Substitutions in an antibody against a nucleoplasmin core domain

An arginine on a loop of the target, a nucleoplasmin core domain-containing protein from Clupeocephala, lies against two aromatic rings of the starting antibody Fv. Every structure and binding outcome described here comes from computation rather than experiment.

Target sequence: MDLSLSPSVSDTVCVLWGCELNDTQRKAVFEIAEDLLEHQFFIRTMCLSAEASKEMHVVEVQDRVGECCKPVPIATLHPMCQPMVSFSGFELIPPVIFNLRSGQGPLFISGQHLTLVYEEEEEEKEEVFSSTPPLDHSVLQ

Starting design: VH: QVQLVQSGAEVKKPGASVKVSCKASGYTFTEVFMHWVRQAPGQGLEWMGYINPEDGNTKYNEKFRGKATMTSDTSASTAYMELSSLRSDDTAVYYCAREDYRRGGMSYWGQGTTVTVSS VL: DIVMTQSPSTLSASVGDRVTITCKASQDVKIWFAWYQQKPGKAPKLLISDAKRLKSGVPSRFSGSGSGTEFTLTISSLQPDDFATYFCQQYLNSPYTFGQGTKLEIK

Folding the sequences together gives this model.
């Protein structure tokens, strides 16, 4: 009986990513280089510096740059009452642009870049196939 | 349709001040930053700073700190830039320019305000 | 401050020519880069933002390329309306500096 159905993921490489936003540098971009690998990008935290200005901070995000997508405010922080937010399973599709719309920071964003590596499965029989995942890529930040 | 309409030309003596206005229409004034750019006669473009109309926060090019003061009036959808202690080398065309809220760049510009400082 | 250096400063060309203007940044500005066109007595007009994104209404003969520290504006077939001064600008870090300009003149 042939039980081969599909290739399996053999490894996941996780690389930390982060940036600082402030009134001098209000934008950050995450992009990946085009290769044959599958990539995922997650954000995990946004955190104000202890020295952040005592004002409302708003972070906007825009992912999968394409048509006329308006940036979406995803976090509102204030050093006195909401200095940090965490995210669970918040995947964004590169290229991703972050913008500090309000406030002067410093504001830190942390996230993870996962690269999925597939191993070829040994094909046996008359209806076996092999696969190589094609992936989009851009310059890794 | 987005429009930025600036106040008219000004002739001033050294030591005076001038306040240039930039009235915005065709969009929500508080959603995007307003920038100011100067161009001295026969010269290139020089970024002066921005204001965020939502909260009034400003960032100045250090060259103009103390010379320029940027403010806005959200009820009138108008940005202002005041130049103090004018000198002859402040003679220039001053532009307001709006950021593109979808991506970067200054996508809309006022017609410019000529400020002439002469004794 | 990030210095933006354009070359050439002046360029003479004929209608129909392919024209290339280069801008170098003193630091990596990633994609935070724009090209503007300015005609005498007029405000600048945005042509390209985010290094390569053509502004709506700008003719497709204009294109931008590059990232990081070196950027290129290309006009594939020069038209009479294209004789103007061109400026580059970075907006990664304030101050958001401009290049010194490239004057494109009729030969």
């Amino acid at each position: 009986m042939d039980l081969s159905l599909s290739p399996s993921v053999s490894d996941t490489v996780c690389v930390l990513w982060g940036c600082e936003l402030n009134d001098t540098q209000r934008k950050a971009v995450f992009e990946i280089a085009e290769d044959l690998l599958e990539h995922q990008f997650f954000i995990r935290t946004m955190c104000l510096s202890a020295e952040a200005s005592k004002e409302m901070h708003v972070v906007e995000v825009q992912d999968r740059v394409g048509e006329c997508c308006k940036p979406v405010p995803i976090a509102t922080l204030h050093p006195m009452c909401q200095p940090m937010v965490s995210f669970s399973g918040f995947e964004l599709i590169p290229p991703v642009i972050f913008n500090l719309r309000s406030g002067q920071g410093p504001l830190f964003i942390s996230g993870q870049h996962l690269t999925l590596v597939y191993e070829e499965e040994e094909e046996e029989k008359e209806e076996v196939f092999s696969s190589t995942p094609p992936l989009d890529h851009s310059v890794l930040q | 349709q987005v429009q930025l309409v600036q106040s008219g030309a000004e002739v001033k003596k050294p030591g005076a001040s001038v306040k240039v206005s930039c009235k915005a229409s065709g969009y929500t004034f508080t959603e995007v930053f307003m920038h100011w750019v100067r161009q001295a006669p026969g010269q290139g473009l020089e970024w002066m700073g921005y204001i965020n109309p939502e909260d009034g926060n400003t960032k100045y090019n250090e060259k103009f700190r103390g010379k320029a003061t940027m403010t806005s009036d959200t009820s009138a959808s108008t940005a202002y830039m005041e130049l103090s202690s004018l000198r002859s080398d402040d003679t220039a065309v001053y532009y307001c320019a709006r950021e593109d809220y979808r991506r970067g760049g200054m996508s809309y510009w006022g017609q410019g305000t000529t400020v002439t400082v002469s004794s | 401050d990030i210095v933006m250096t354009q070359s050439p400063s002046t360029l003479s060309a004929s209608v129909g020519d392919r024209v290339t203007i280069t801008c170098k940044a003193s630091q990596d500005v990633k994609i935070w880069f724009a090209w503007y066109q300015q005609k005498p007595g007029k405000a600048p007009k945005l042509l390209i933002s985010d290094a390569k994104r053509l502004k709506s209404g700008v003719p497709s003969r204009f294109s931008g390329s590059g990232s990081g520290t070196e950027f290129t504006l290309t006009i594939s077939s020069l038209q009479p309306d294209d004789f103007a001064t061109y400026f580059c600008q970075q907006y990664l870090n304030s101050p958001y500096t401009f290049g010194q300009g490239t004057k494109l003149e009729i030969k």

Numbering is sequential along each chain. The arginine is target Arg26, and the rings belong to heavy-chain Phe33 and Tyr50. Each variant is built from and compared with the reference, the best design so far.

The first variant changes heavy-chain Thr30 to Asn in CDR-H1 and Asn52 to Val in CDR-H2. Thr30 grazes target Arg101, while Asn52 hydrogen-bonds to that arginine's backbone. Under this variant, interaction with the target is predicted to be strongly disfavoured. No reliable binding pose emerges. Valine's side chain cannot form the hydrogen bond, a plausible cause, though neither substitution is tested alone.

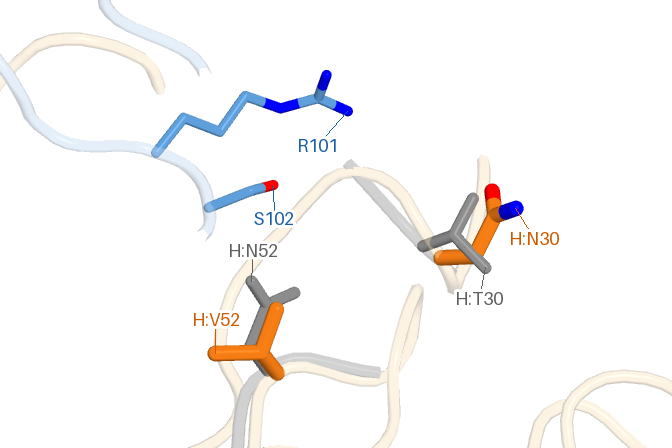
Heavy-chain Asn52 to Val and Thr30 to Asn, overlaid on the reference pose, with old side chains gray, new ones orange, and target Arg101 and Ser102 blue. In every panel, a dashed line is a polar contact in that particular model; the description keeps to bonds found in a majority of the models.

Heavy-chain Asp55 to Glu lengthens a CDR-H2 acid that sits near the like charge of target Glu55. Against the target, this makes for a much worse predicted binder. The complex cannot be modelled with confidence, but the extra methylene may bring the negative charges closer.

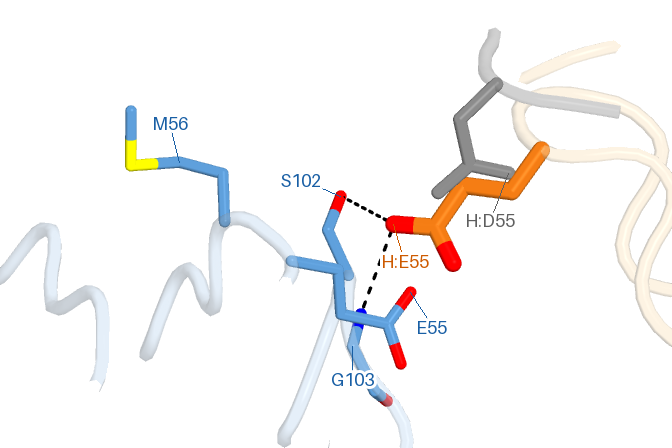
Heavy-chain Asp55 to Glu, with target Glu55, Met56, Ser102 and Gly103.

Heavy-chain Phe33 to Tyr in CDR-H1 comes with light-chain Leu92 to Lys in CDR-L3. The original residues rest against target Arg26 and Gln25, respectively. Relative to the reference, the pair greatly weakens the modelled association. No dependable pose remains. Both substitutions add polarity at packing contacts, and either could be responsible.

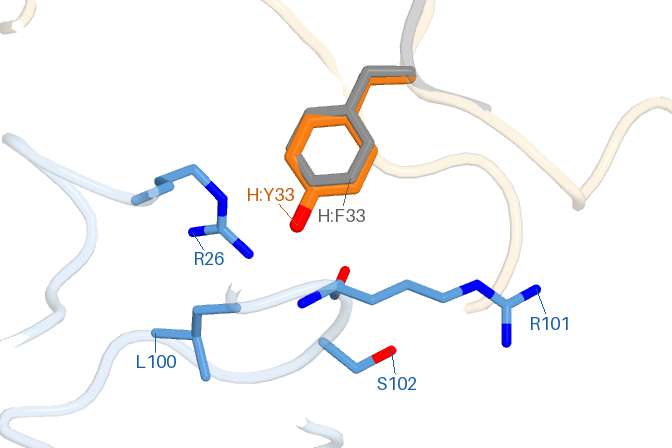
Heavy-chain Phe33 to Tyr, overlaid on the reference pose near target Arg26 and Arg101.

Heavy-chain Glu31 to Tyr replaces a CDR-H1 residue that forms a salt bridge with target Lys70. This is predicted to leave the antibody a far poorer binder. Its placement becomes uncertain, perhaps because a bulky, neutral ring cannot supply the charge that pairs with the lysine.

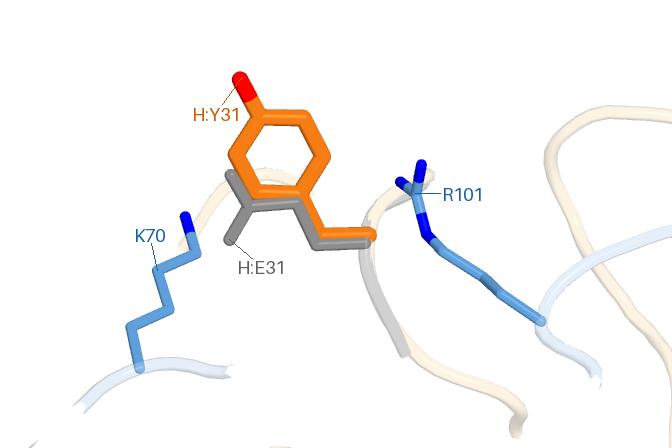
Heavy-chain Glu31 to Tyr, overlaid on the reference pose near target Lys70 and Arg101.

The next variant combines heavy-chain Lys59 to Val in CDR-H2 with light-chain Ile31 to Val in CDR-L1. Lys59 lies against target Asp23, forms a salt bridge with it and hydrogen-bonds to target Thr24, whereas Ile31 only brushes target Glu31. Interaction is expected to be heavily disfavoured. There is no trustworthy pose to inspect. Losing the lysine's contacts seems the likelier cause, though this variant cannot separate the two substitutions.

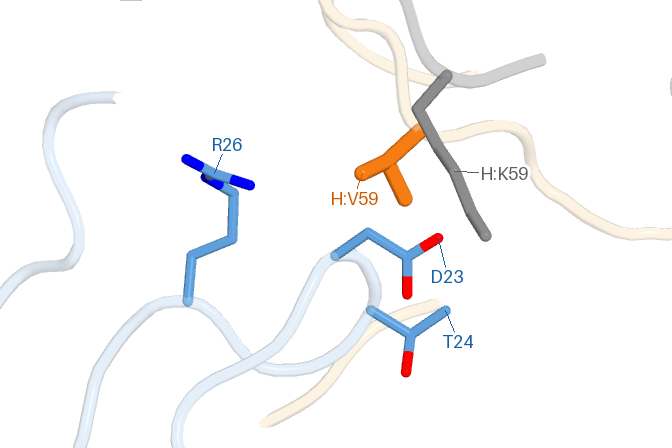
Heavy-chain Lys59 to Val, with target Asp23, Thr24 and Arg26.

Light-chain Asn93 to Gln extends a CDR-L3 amide that touches target Thr24. This makes for a far better predicted binder, which becomes the reference. Gln93 still touches the threonine, while in CDR-H3 heavy-chain Arg102 gains contact with target Cys69 and heavy-chain Arg103 leaves target Val65. The longer amide may fit more comfortably, but the contacts do not explain so large a gain.

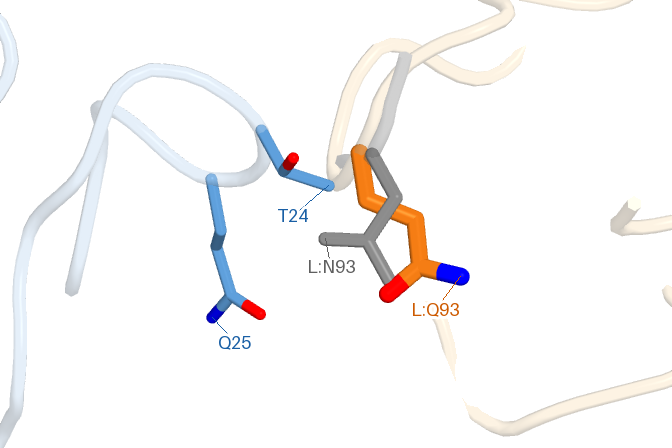
Light-chain Asn93 to Gln, with target Thr24 and Gln25.

Heavy-chain Asn57 to Tyr in CDR-H2 is paired with light-chain Arg53 to Tyr in CDR-L2. Asn57 hydrogen-bonds to target Glu55 and Gln104, and Arg53 holds target Glu67 through a salt bridge and a hydrogen bond to its backbone. The pair weakens the computed association relative to the reference. Heavy-chain Tyr57 now hydrogen-bonds to target Asp23, and light-chain Tyr53 to the backbone of target Val65. Elsewhere, heavy-chain Glu31 loses its bridge to target Lys70, and heavy-chain Glu54 its hydrogen bond to target Ser102. The new contacts probably fail to repay the lost polar ones.

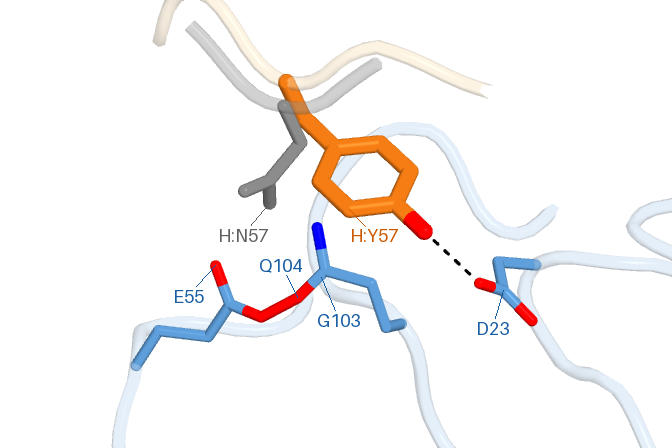
Heavy-chain Asn57 to Tyr, with target Asp23, Glu55 and Gln104.

Light-chain Tyr91 to Trp enlarges a CDR-L3 ring that has no consistent target contact. This is predicted to leave binding essentially unchanged, and the reference stands. The tryptophan skims target Arg26, and heavy-chain Glu99 gains salt bridges to target Arg26 and Lys27. However, heavy-chain Tyr50 loses its hydrogen bond to target Arg26, and heavy-chain Arg102 leaves target Cys69. Gains and losses may cancel.

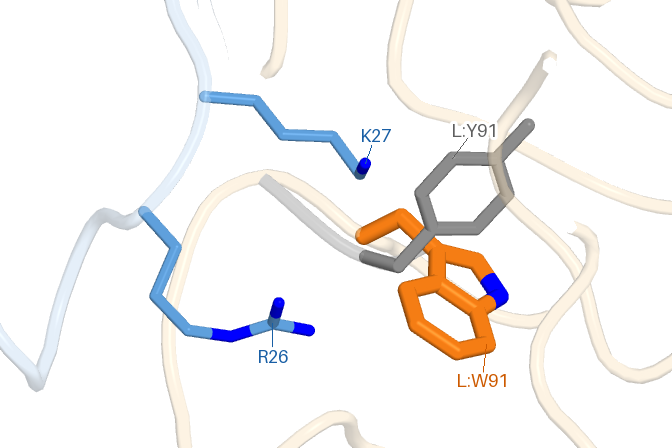
Light-chain Tyr91 to Trp, with target Arg26 and Lys27.

Heavy-chain Glu99 to Tyr replaces a CDR-H3 acid that makes only glancing contact with target Lys27 in the reference. Under this variant, interaction is predicted to be sharply disfavoured. No convincing pose is found. The acid may balance nearby positive charge even without close contact, or the ring may not fit.

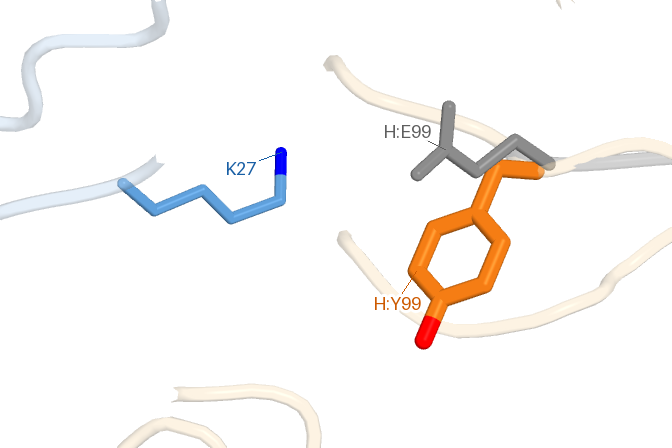
Heavy-chain Glu99 to Tyr, overlaid on the reference pose near target Lys27.

Heavy-chain Lys59 to Thr changes only the lysine that engages target Asp23 and Thr24. The result is a much worse predicted binder, with no well-defined pose. Threonine is polar but, like valine, short and uncharged, suggesting that this position needs reach, positive charge or both.

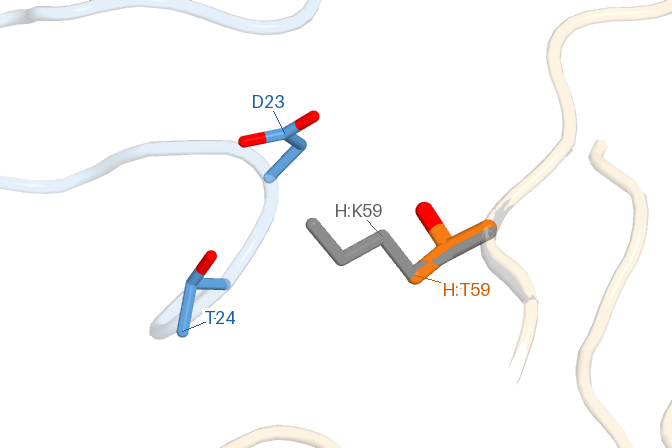
Heavy-chain Lys59 to Thr, overlaid on the reference pose near target Asp23 and Thr24.

Heavy-chain Arg102 to Thr in CDR-H3 accompanies light-chain Trp32 to Phe in CDR-L1. Arg102 lies against target Cys68 and Cys69, while Trp32 covers target Lys27, Ala28, Val29 and Ile97, all in strands. Together the substitutions strengthen the predicted association, and both join light-chain Gln93 in the reference. Thr102 only grazes target Gln62 and Pro71, Phe32 keeps the tryptophan's partners, and light-chain Lys30 gains contact with target Val29. A smaller ring may suit this largely nonpolar patch, or shedding the long, charged arginine may help, but neither effect is isolated.

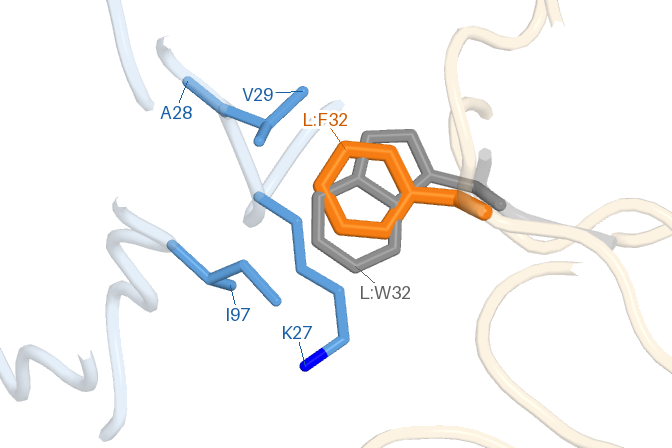
Light-chain Trp32 to Phe, with target Lys27, Ala28, Val29 and Ile97.

Light-chain Ile31 to Leu moves the branch point of a side chain that now rests on target Val29. This is predicted to leave the antibody about as good a binder, so isoleucine stays. Leucine keeps the contact, and light-chain Arg53 settles against target Glu67. The two hydrophobic isomers appear interchangeable here.

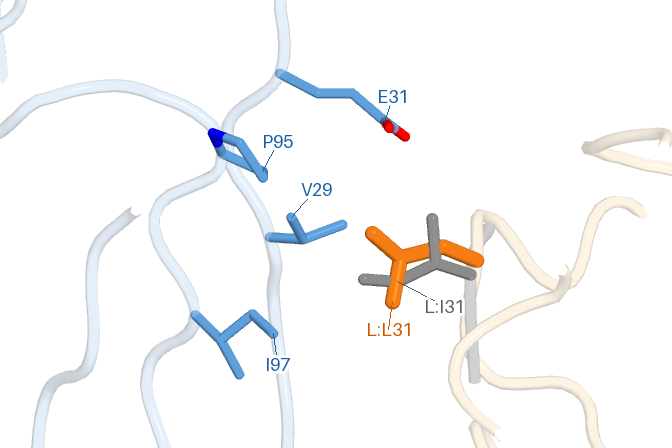
Light-chain Ile31 to Leu, with target Val29, Glu31, Pro95 and Ile97.

Heavy-chain Thr102 to Gly removes the side chain that brushes target Gln62 and Pro71. Interaction is expected to be largely unaffected, and threonine is retained. Glycine makes faint contact with target Lys27, Glu60, Pro71 and Ile97, and heavy-chain Glu99 gains a salt bridge to target Lys27. The threonine side chain probably contributes little.

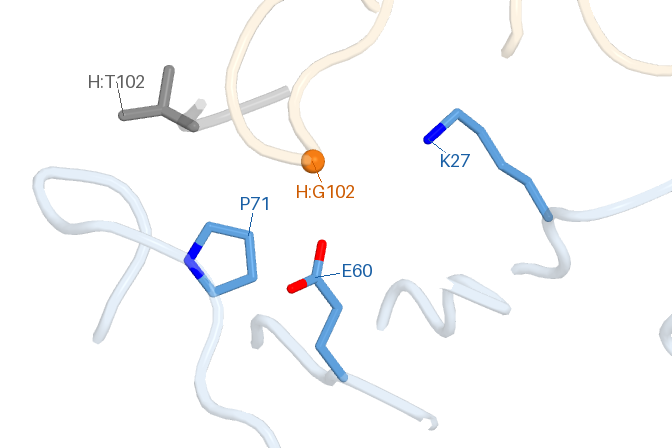
Heavy-chain Thr102 to Gly, with the reference overlaid on the variant's pose near target Lys27, Glu60 and Pro71.

Heavy-chain Thr102 to Ile puts a larger, nonpolar group at the same lightly engaged position. Against the target, this makes for a practically unchanged predicted binder, and it is not carried forward. Isoleucine sits against target Pro71 without evident benefit, again suggesting a tolerant position.

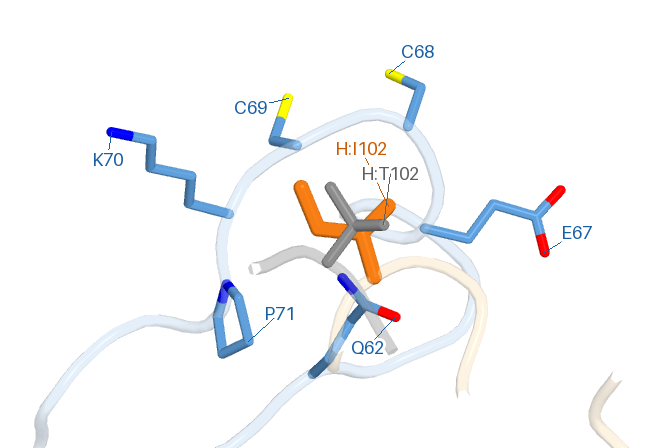
Heavy-chain Thr102 to Ile, with target Gln62 and the stretch from Glu67 to Pro71.

The best design overall carries light-chain Asn93 to Gln, light-chain Trp32 to Phe and heavy-chain Arg102 to Thr. It is predicted to bind far better than the start, and its interface is modelled with confidence.

Final design: VH: QVQLVQSGAEVKKPGASVKVSCKASGYTFTEVFMHWVRQAPGQGLEWMGYINPEDGNTKYNEKFRGKATMTSDTSASTAYMELSSLRSDDTAVYYCAREDYTRGGMSYWGQGTTVTVSS VL: DIVMTQSPSTLSASVGDRVTITCKASQDVKIFFAWYQQKPGKAPKLLISDAKRLKSGVPSRFSGSGSGTEFTLTISSLQPDDFATYFCQQYLQSPYTFGQGTKLEIK

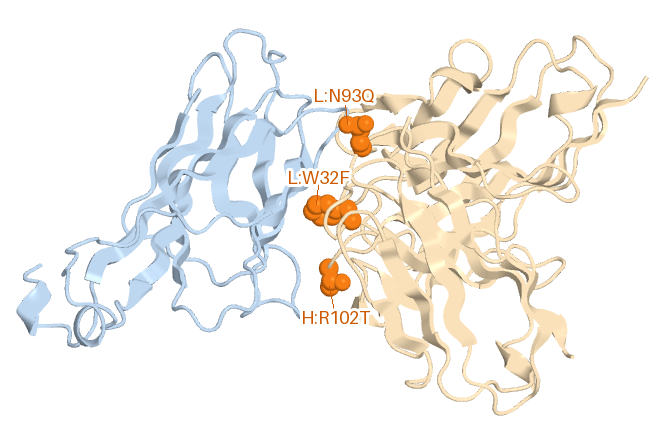
The final complex, with the target pale blue, the antibody pale orange and side chains that differ from the start as orange spheres.

For this target, the predictions favour close complementarity to its loop from Asp23 to Arg26. Heavy-chain Lys59 supplies a long, positive side chain, heavy-chain Phe33 and Tyr50 supply aromatic rings, and light-chain Leu92 and Gln93 add packing, with glutamine preferred to asparagine. They also favour acids at heavy-chain positions 31 and 99, near target Lys70 and Lys27. Paired substitutions give more tentative support to small amides at heavy-chain positions 52 and 57, arginine at light-chain position 53, and phenylalanine at light-chain position 32 over target Val29 and Ile97.

Heavy-chain position 102 accepts threonine, glycine or isoleucine, and light-chain positions 31 and 91 each tolerate a conservative exchange. The predictions argue against trading charged or hydrogen-bonding residues for tyrosine, replacing heavy-chain Lys59 with a short neutral residue, or lengthening the acid that faces target Glu55.